The target was a GNAT family protein.

Target sequence: MRVPLTDTTIKSVEDVAEMLEDEDYYFLICVKGEDGDPEPVGVVAFGWVSSPGERGNLMYWVAPEHQGNGYVTEGTELFLDYAFGECGFHKVDARVLVPNEPSWKALEKLGFEREGQRRDDAILDGEYVDAYSYGLLDEEWLDN

Starting minibinder, 80 residues: MEIEITKLGELFEIEPISEDYISIKLKLPGNGIVVFDLVAELIEEKFGVEVERKEIEESEDGVRAYLLLKPKDKDKEEEQ

Folding the sequences together gives this model.
């Protein structure tokens, strides 16, 4: 008896709901306002993982009105404590476009090591740009 | 100011409405609308879809967005 090779009928909105409810690696970064209400300033996340507790690809976004305030650096420190300390990840990697100097400088301040440069890795404003590859190992974070 | 991080799933009340339409309430008072732009990017990357924000409803205890999930426009992806 043959079974269909491609039964791809999926409930995409229900899959989205499950991802948002169950995701262990997506965090909202907030500052505490003067009245005690949190104000969202960005997100820090693993965009993908190679295996649970092995390698994660760091991604973060900063709300435009909060850029340049160091919030992504502070939120990422808390996230790295979680990823390395609670989840047991061995390595975190990140890809940053070369023109985004504030972002890759923030990674270097966090202790990430530049591992390479990918030529014409993205298009920004109609122009090809390079990207840096960065990495950070659990012993580099946890022993410091 | 003190920085906190919170899992996104703990902040959401989620209601699938139809096959391609979803309602998400962010349980944060104040200026939370930007979070839906970030969530839309996450959904687009994870599921390969395009997200269109249809409505925003504000209340004292949060902000609710209604999102339409659409197939990506393949003509725009042939830039390589």
């Amino acid at each position: 008896m043959r079974v269909p090779l491609t039964d791809t009928t999926i409930k995409s909105v229900e899959d989205v709901a499950e991802m948002l409810e169950d995701e262990d690696y997506y965090f909202l970064i907030c500052v505490k306002g003067e009245d005690g209400d949190p104000e969202p300033v960005g997100v820090v996340a693993f965009g993908w993982v190679s295996s649970p507790g092995e390698r994660g690809n760091l991604m973060y976004w900063v709300a435009p009105e909060h850029q340049g305030n160091g919030y992504v650096t502070e939120g990422t420190e808390l996230f790295l404590d979680y990823a390395f300390g609670e989840c047991g990840f061995h390595k975190v990697d990140a890809r940053v476009l070369v023109p985004n100097e504030p972002s890759w400088k923030a990674l270097e301040k966090l202790g990430f090591e530049r591992e390479g440069q990918r030529r014409d890795d993205a298009i920004l404003d109609g122009e090809y740009v390079d990207a840096y590859s960065y990495g950070l190992l659990d012993e580099e974070w946890l022993d410091n | 100011m003190e920085i906190e991080i919170t899992k996104l799933g703990e902040l959401f009340e989620i209601e699938p409405i139809s096959e391609d339409y979803i309602s998400i309430k962010l349980k944060l008072p104040g200026n939370g609308i930007v979070v839906f732009d970030l969530v839309a990017e996450l959904i687009e990357e994870k599921f390969g879809v395009e997200v269109e924000r249809k409505e925003i409803e504000e209340s004292e205890d949060g902000v609710r967005a209604y999102l339409l999930l659409k197939p990506k426009d393949k003509d725009k992806e042939e830039e390589q």

All structures and binding outcomes here were predicted by a computational model, not measured.

## Mutant 1: F12D and E19Y

Swapping in F12D and E19Y made the binder less likely to bind, by the model, so the starting design stayed the incumbent. The binder's Phe12, on its second strand, had rested against target Leu20, whereas aspartate found no lasting partner. Tyr19, in a binder loop, reached target Pro4 and Ile10, but the salt bridge from binder Lys7 to target Asp24 disappeared. Replacing a hydrophobic contact with a charge may have cost more than the tyrosine offered.

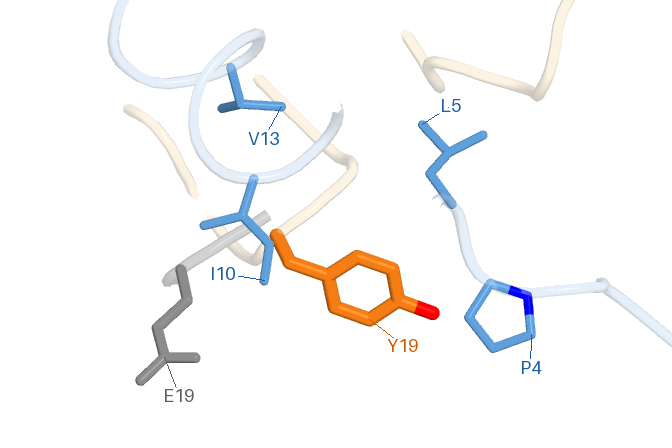
E19Y near target Pro4, Ile10 and Val13, with the old side chain in gray, the new one in orange and target residues in blue. The close-ups each come from a single predicted structure, whose polar contacts are dashed; the description keeps to bonds found in a majority of the models.

## Mutant 2: K7A and F47L

With K7A and F47L, the model judged binding less likely, and neither swap was kept. On the binder's first strand, Ala7 still touched target Phe27 but could not replace lysine's salt bridge to Asp24. In the binder's helix, Leu47 met the same target residues as phenylalanine had: Asp15, Val16 and Met19. The missing charge pair was a plausible cause, although the smaller leucine could also have contributed.

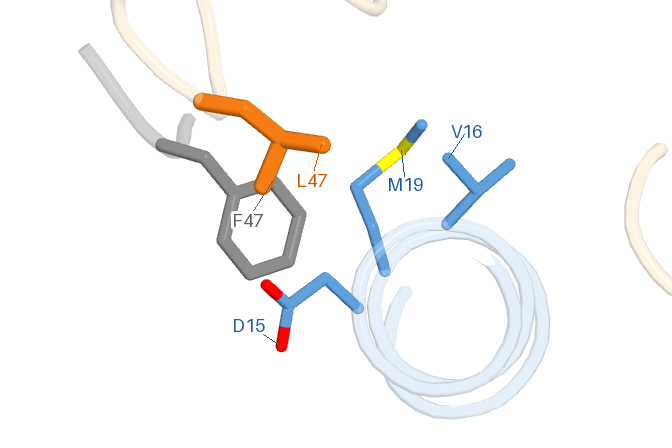
F47L beside target Asp15, Val16 and Met19.

## Mutant 3: L8F and K46Q

L8F and K46Q gave a mutant that was more likely to bind, by the model, and it became the incumbent. In the loop after the binder's first strand, Leu8 had touched target Tyr26 and Leu28. Phenylalanine kept those contacts and the backbone hydrogen bond to Tyr26, while extending to Leu20, Phe27 and Val43.

In the binder's helix, Lys46 had simply leaned on target Tyr26. Glutamine hydrogen-bonded to it and also met target Gly47 and Met59. A better-filled hydrophobic patch and a new polar link could both have helped, and their effects were not separated.

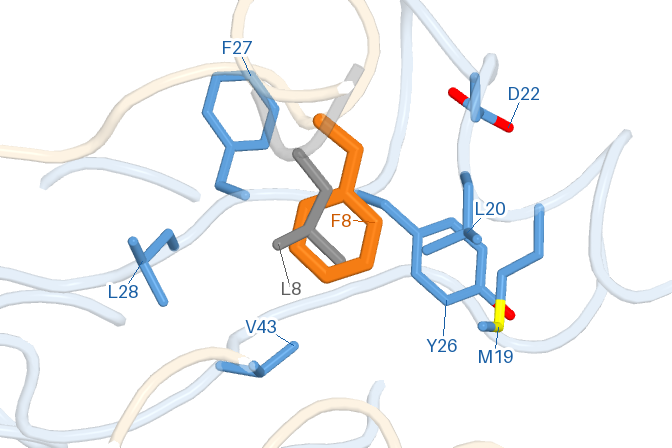
L8F among target Leu20, Tyr26, Phe27, Leu28 and Val43.

## Mutant 4: F12L and E45L

Adding F12L and E45L raised the predicted likelihood of binding, and both swaps were carried forward. Binder Leu12 lay against target Leu28, where phenylalanine had contacted Leu20. In the binder's helix, position 45 touched target Trp61 both before and after, but now presented a nonpolar side chain. Leucine probably suited the broad indole ring better than a charged glutamate did, though the gain belonged to the pair of swaps.

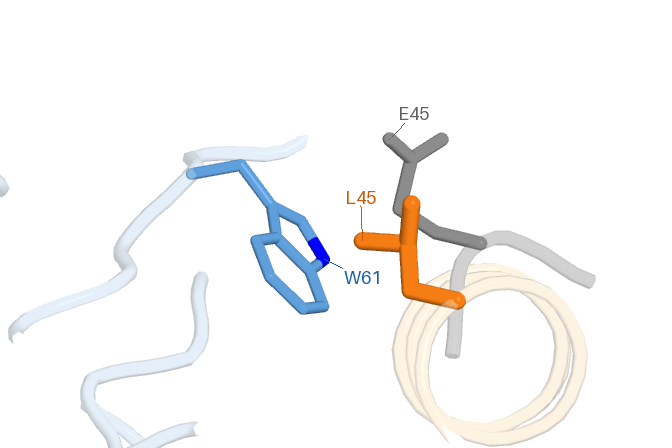
E45L next to target Trp61.

## Mutant 5: V35Y and L45V

The helix swaps V35Y and L45V left the binder less likely to bind than the incumbent, according to the model. Binder Val35 had sat against target Leu28 and Pro40, and tyrosine held on to Pro40 alone. Shortening binder Leu45 to valine exchanged target Trp61 for Met59. Each swap thus gave up a hydrophobic partner, and either loss might have mattered. Both were dropped.

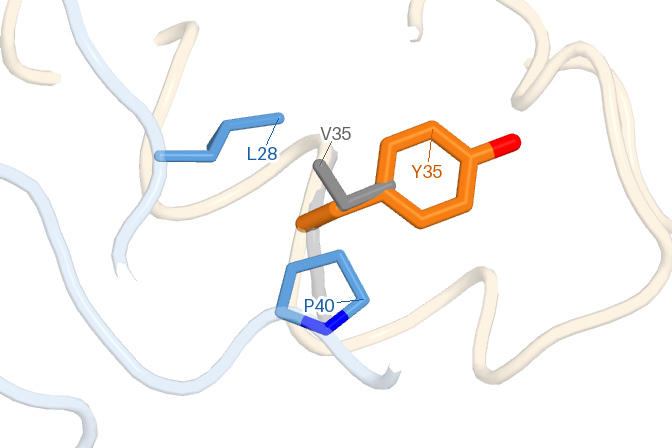
V35Y with target Leu28 and Pro40.

## Mutant 6: I3M and I43P

The mutant carrying I3M and I43P was far less likely to bind, by the model, and was discarded. Binder Ile3 had contacted target Val31, Tyr71 and Glu74, while binder Ile43 had covered target Val16 and Leu20. The model could not place the mutant reliably, so its new contacts were unknown. Proline was the natural suspect: it lacks the backbone NH needed for helical hydrogen bonding, and position 43 lay within the binder's helix.

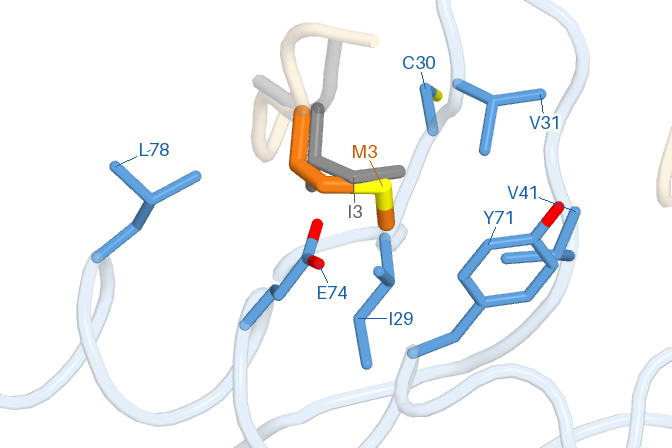
I3M with target residues including Val31, Tyr71 and Glu74.

## Mutant 7: V35M and E41Y

V35M with E41Y lowered the modelled chance of binding, and the incumbent stood. Both helix positions kept their target partners, with Met35 against Leu28 and Pro40, and Tyr41 against Trp61. The only contact lost was between binder Val34 and target Ala63, so the contacts did little to explain the result.

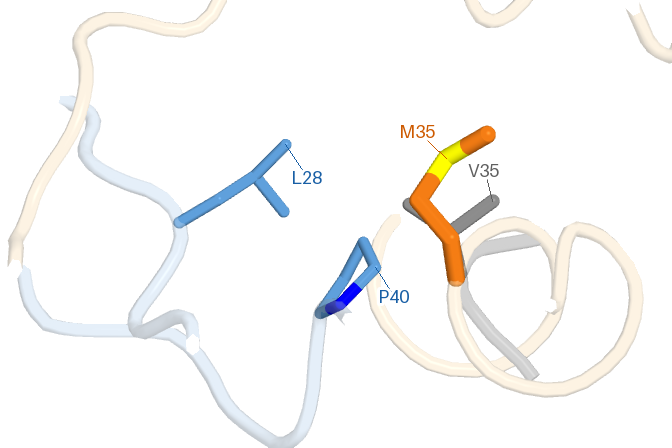
V35M beside target Leu28 and Pro40.

## Mutant 8: E4M and T6V

After E4M and T6V, the binder was about as likely to bind as before, by the model, and the swaps were not adopted. Both lay on the binder's first strand, whose backbone hydrogen bonds to target Cys30 and Leu28 survived. Met4 touched target Cys30, where glutamate had touched Lys32. Strand pairing runs through main-chain atoms, which may be why these side-chain changes were tolerated.

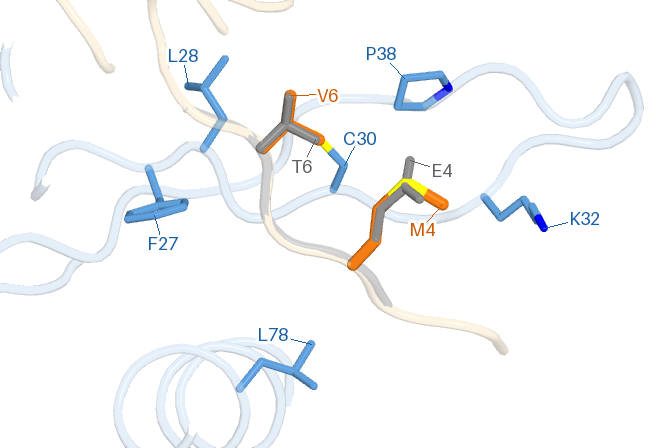
E4M and T6V alongside target Leu28, Cys30 and Lys32.

## Mutant 9: P16I and L42M

P16I and L42M made predicted binding far less likely, leaving the incumbent in place. On the binder's second strand, Ile16 added target Ala17 to proline's partners, Val13 and Glu14. In the helix, Met42 added target Val43 to Tyr26 and Trp61. Elsewhere, however, binder Leu12 left target Leu28 and binder Ile22 left target Val16. The new side chains may have nudged the interface out of its fit, though the contacts did not clearly account for so large a drop.

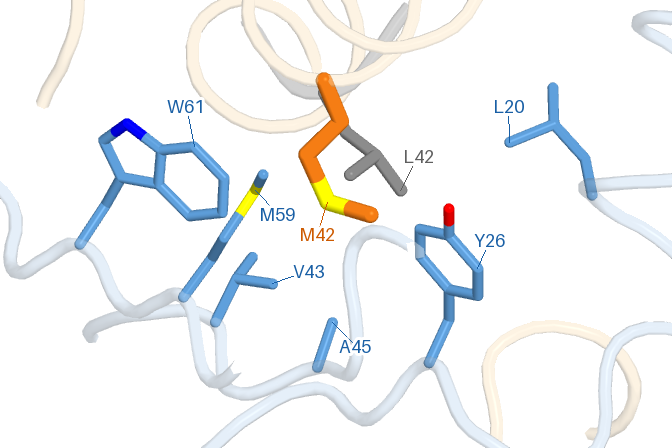
L42M among target Tyr26, Val43, Met59 and Trp61.

## Mutant 10: L28I and L38M

For L28I and L38M, the model found a lower likelihood of binding, and neither was retained. In a binder loop, Ile28 kept target Pro38 and gained Pro40. In the helix, Met38 stayed on target Val41 and Gly42 and reached Val43, but it lost Ala63, and a backbone hydrogen bond to Trp61 became a simple contact. Losing that bond may have outweighed the added hydrophobic contact.

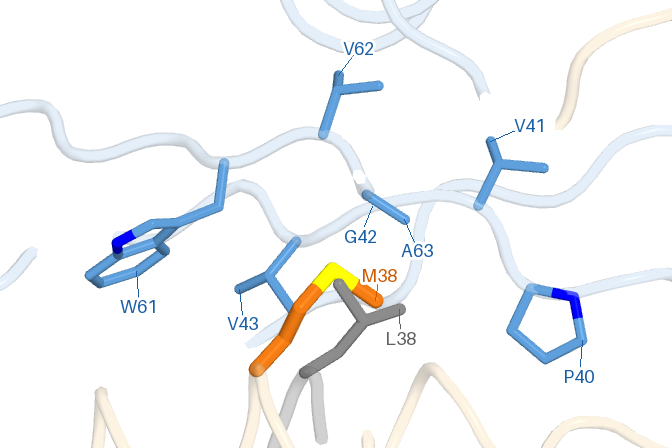
L38M near target Val41, Gly42, Val43, Trp61 and Ala63.

## Mutant 11: F8W and I43W

Two tryptophans, F8W and I43W, produced a mutant that the model rated far less likely to bind, and it was set aside. Binder Trp8 kept target Tyr26 and Leu28 and picked up Glu23, but gave up Leu20, Phe27 and Val43. Binder Trp43 retained target Leu20 while losing Val16. Despite their size, both rings engaged less of the hydrophobic surface, suggesting that they were too bulky to settle into it.

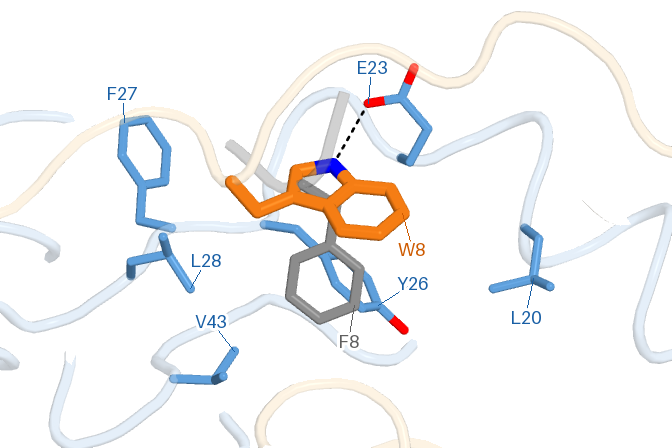
F8W with target Leu20, Glu23, Tyr26, Phe27, Leu28 and Val43.

## Mutant 12: F8M and E41H

F8M and E41H left the computed likelihood of binding essentially unchanged, so the incumbent remained. Binder Met8 preserved phenylalanine's contacts with target Tyr26, Phe27, Leu28 and Val43. It missed target Leu20, which binder Val39 now touched. His41, like the glutamate before it, lay against target Trp61. A long, flexible methionine seemed able to cover much the same patch as the ring.

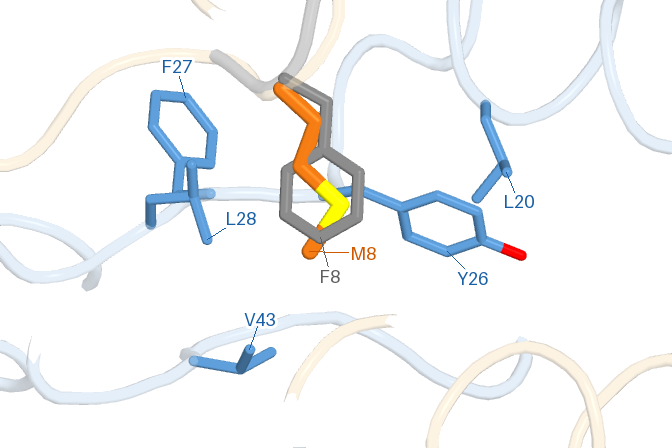
F8M among target Leu20, Tyr26, Phe27, Leu28 and Val43.

## Mutant 13: L42T and I43V

Trimming neighboring helix residues with L42T and I43V made the binder far less likely to bind, by the model, and both swaps were dropped. Binder Thr42 kept target Tyr26 but lost Trp61, and binder Val43 kept target Leu20 but lost Val16. The binder's Leu45 also came away from Trp61. The shorter side chains apparently could not span their sites, and threonine also brought a polar group and a weaker preference for helices.

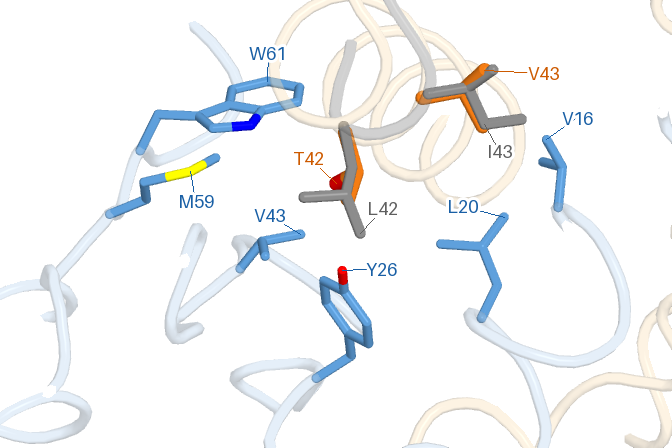
L42T and I43V near target Val16, Leu20, Tyr26 and Trp61.

## Mutant 14: I5L and F8L

With I5L and F8L, the predicted chance of binding fell sharply, and the incumbent held. On the binder's first strand, Leu5 kept target Phe27, Ile29, Gly75, Leu78 and Phe79, and added Val44. Back as leucine, binder position 8 touched only target Tyr26, leaving Leu20, Phe27, Leu28 and Val43. That retreat was the likelier cause and agreed with mutant 3, although the altered branching at position 5 could not be ruled out.

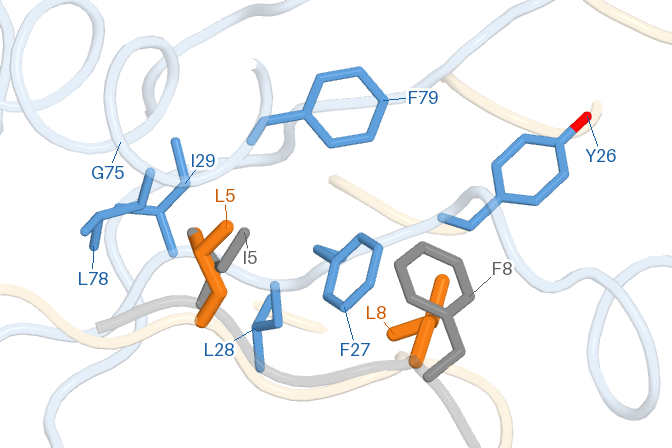
I5L and F8L with target Tyr26, Phe27, Leu28, Ile29, Leu78 and Phe79.

## Mutant 15: T6L and K7I

The strand swaps T6L and K7I made binding far less likely in the model and were not kept. Binder Leu6 preserved the backbone bond to target Leu28 and added contacts with Cys30 and Pro38. Ile7 still touched target Asp24 and Phe27, but without a salt bridge. As in mutant 2, removing the lysine accompanied a decline, perhaps worsened here by placing a greasy side chain against the acid.

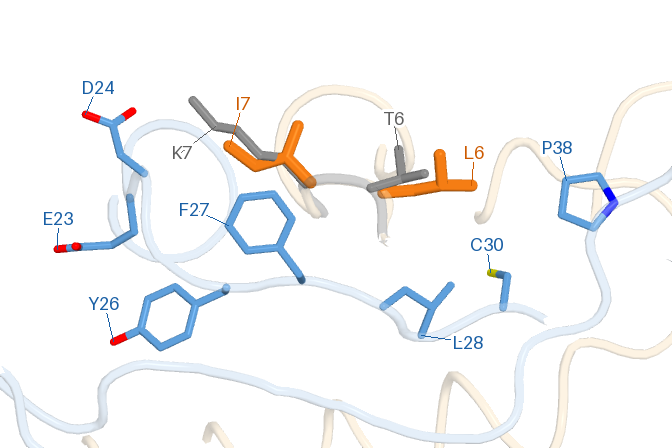
T6L and K7I beside target Asp24, Phe27, Leu28, Cys30 and Pro38.

## Mutant 16: L28M and Q46H

L28M and Q46H yielded a mutant far less likely to bind, by the model, so the incumbent stayed. Binder Met28 added target Asp37 to Pro38. His46 kept glutamine's hydrogen bonds to target Tyr26 and the Gly47 backbone, and also met Met19. Binder Lys7 sat less snugly against target Asp24, but the contacts offered no clear reason for such a large change.

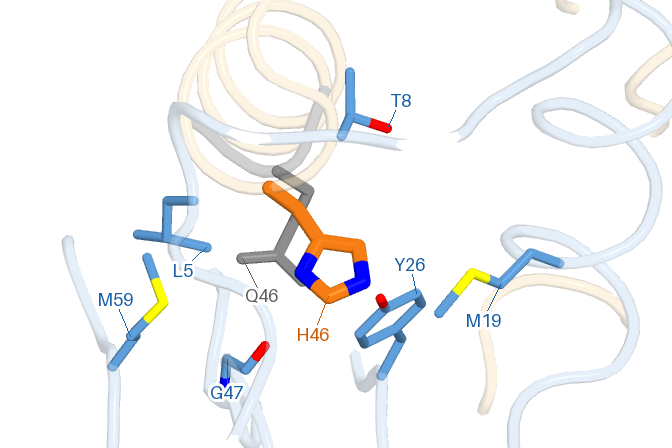
Q46H near target Met19, Tyr26, Gly47 and Met59.

## Mutant 17: E2L and G9N

E2L and G9N made little difference to the modelled likelihood of binding, and neither was carried forward. Binder Leu2 kept its backbone bond to target Lys32 but lost glutamate's additional contact with it. In the loop, Asn9 hydrogen-bonded to the backbone of target Glu21, which glycine had only grazed. Next door, binder Phe8 lost its backbone bond to target Tyr26 and its contact with Val43, so gains and losses may have cancelled.

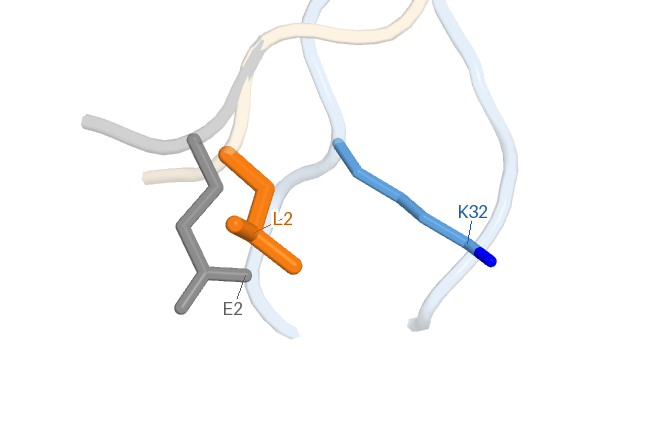
E2L next to target Lys32.

## The resulting design

The best design overall was mutant 4, carrying L8F, F12L, E45L and K46Q. By the model, it was far more likely to bind than the starting design.

Final sequence: MEIEITKFGELLEIEPISEDYISIKLKLPGNGIVVFDLVAELIELQFGVEVERKEIEESEDGVRAYLLLKPKDKDKEEEQ

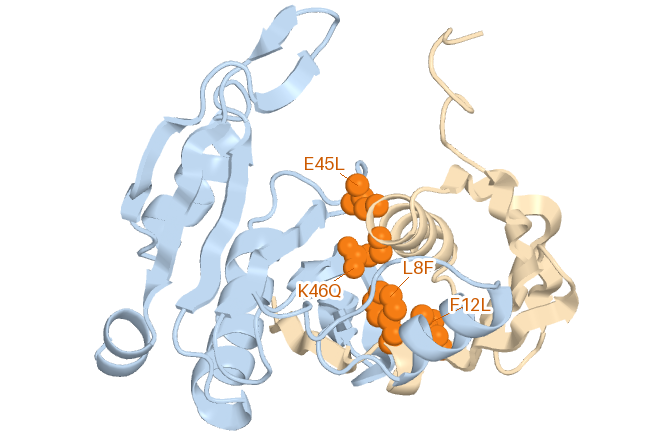
The whole final complex, with the target in pale blue, the binder in pale orange and the side chains that differ from the start as orange spheres.

## What this target wants

The predictions favored a binder strand paired with the target's backbone from Tyr26 to Lys32. Along it, binder Ile3 and Ile5 supplied hydrophobic contacts, and a positive Lys7 faced target Asp24. At binder position 8, phenylalanine or methionine suited the patch around target Tyr26, Phe27 and Leu28, with binder Leu12 close by.

On the binder's helix, the model preferred aliphatic side chains of closely matched size: Val35 against target Leu28 and Pro40, Leu38 by target Val41 and Gly42, Leu42 and Leu45 against target Trp61, and Ile43 across target Val16 and Leu20. It also favored glutamine at binder position 46, hydrogen-bonded to target Tyr26 and Gly47.

Because swaps came in pairs, these individual preferences remain inferences. The predictions argued against removing the binder's charge at position 7, adding an acid at 12, putting proline in the helix, using tryptophan at 8 and 43, enlarging 35, or shortening 42, 43 and 45. They favored a close fit over extra reach, since side chains that touched more of the target often came with a lower predicted chance of binding.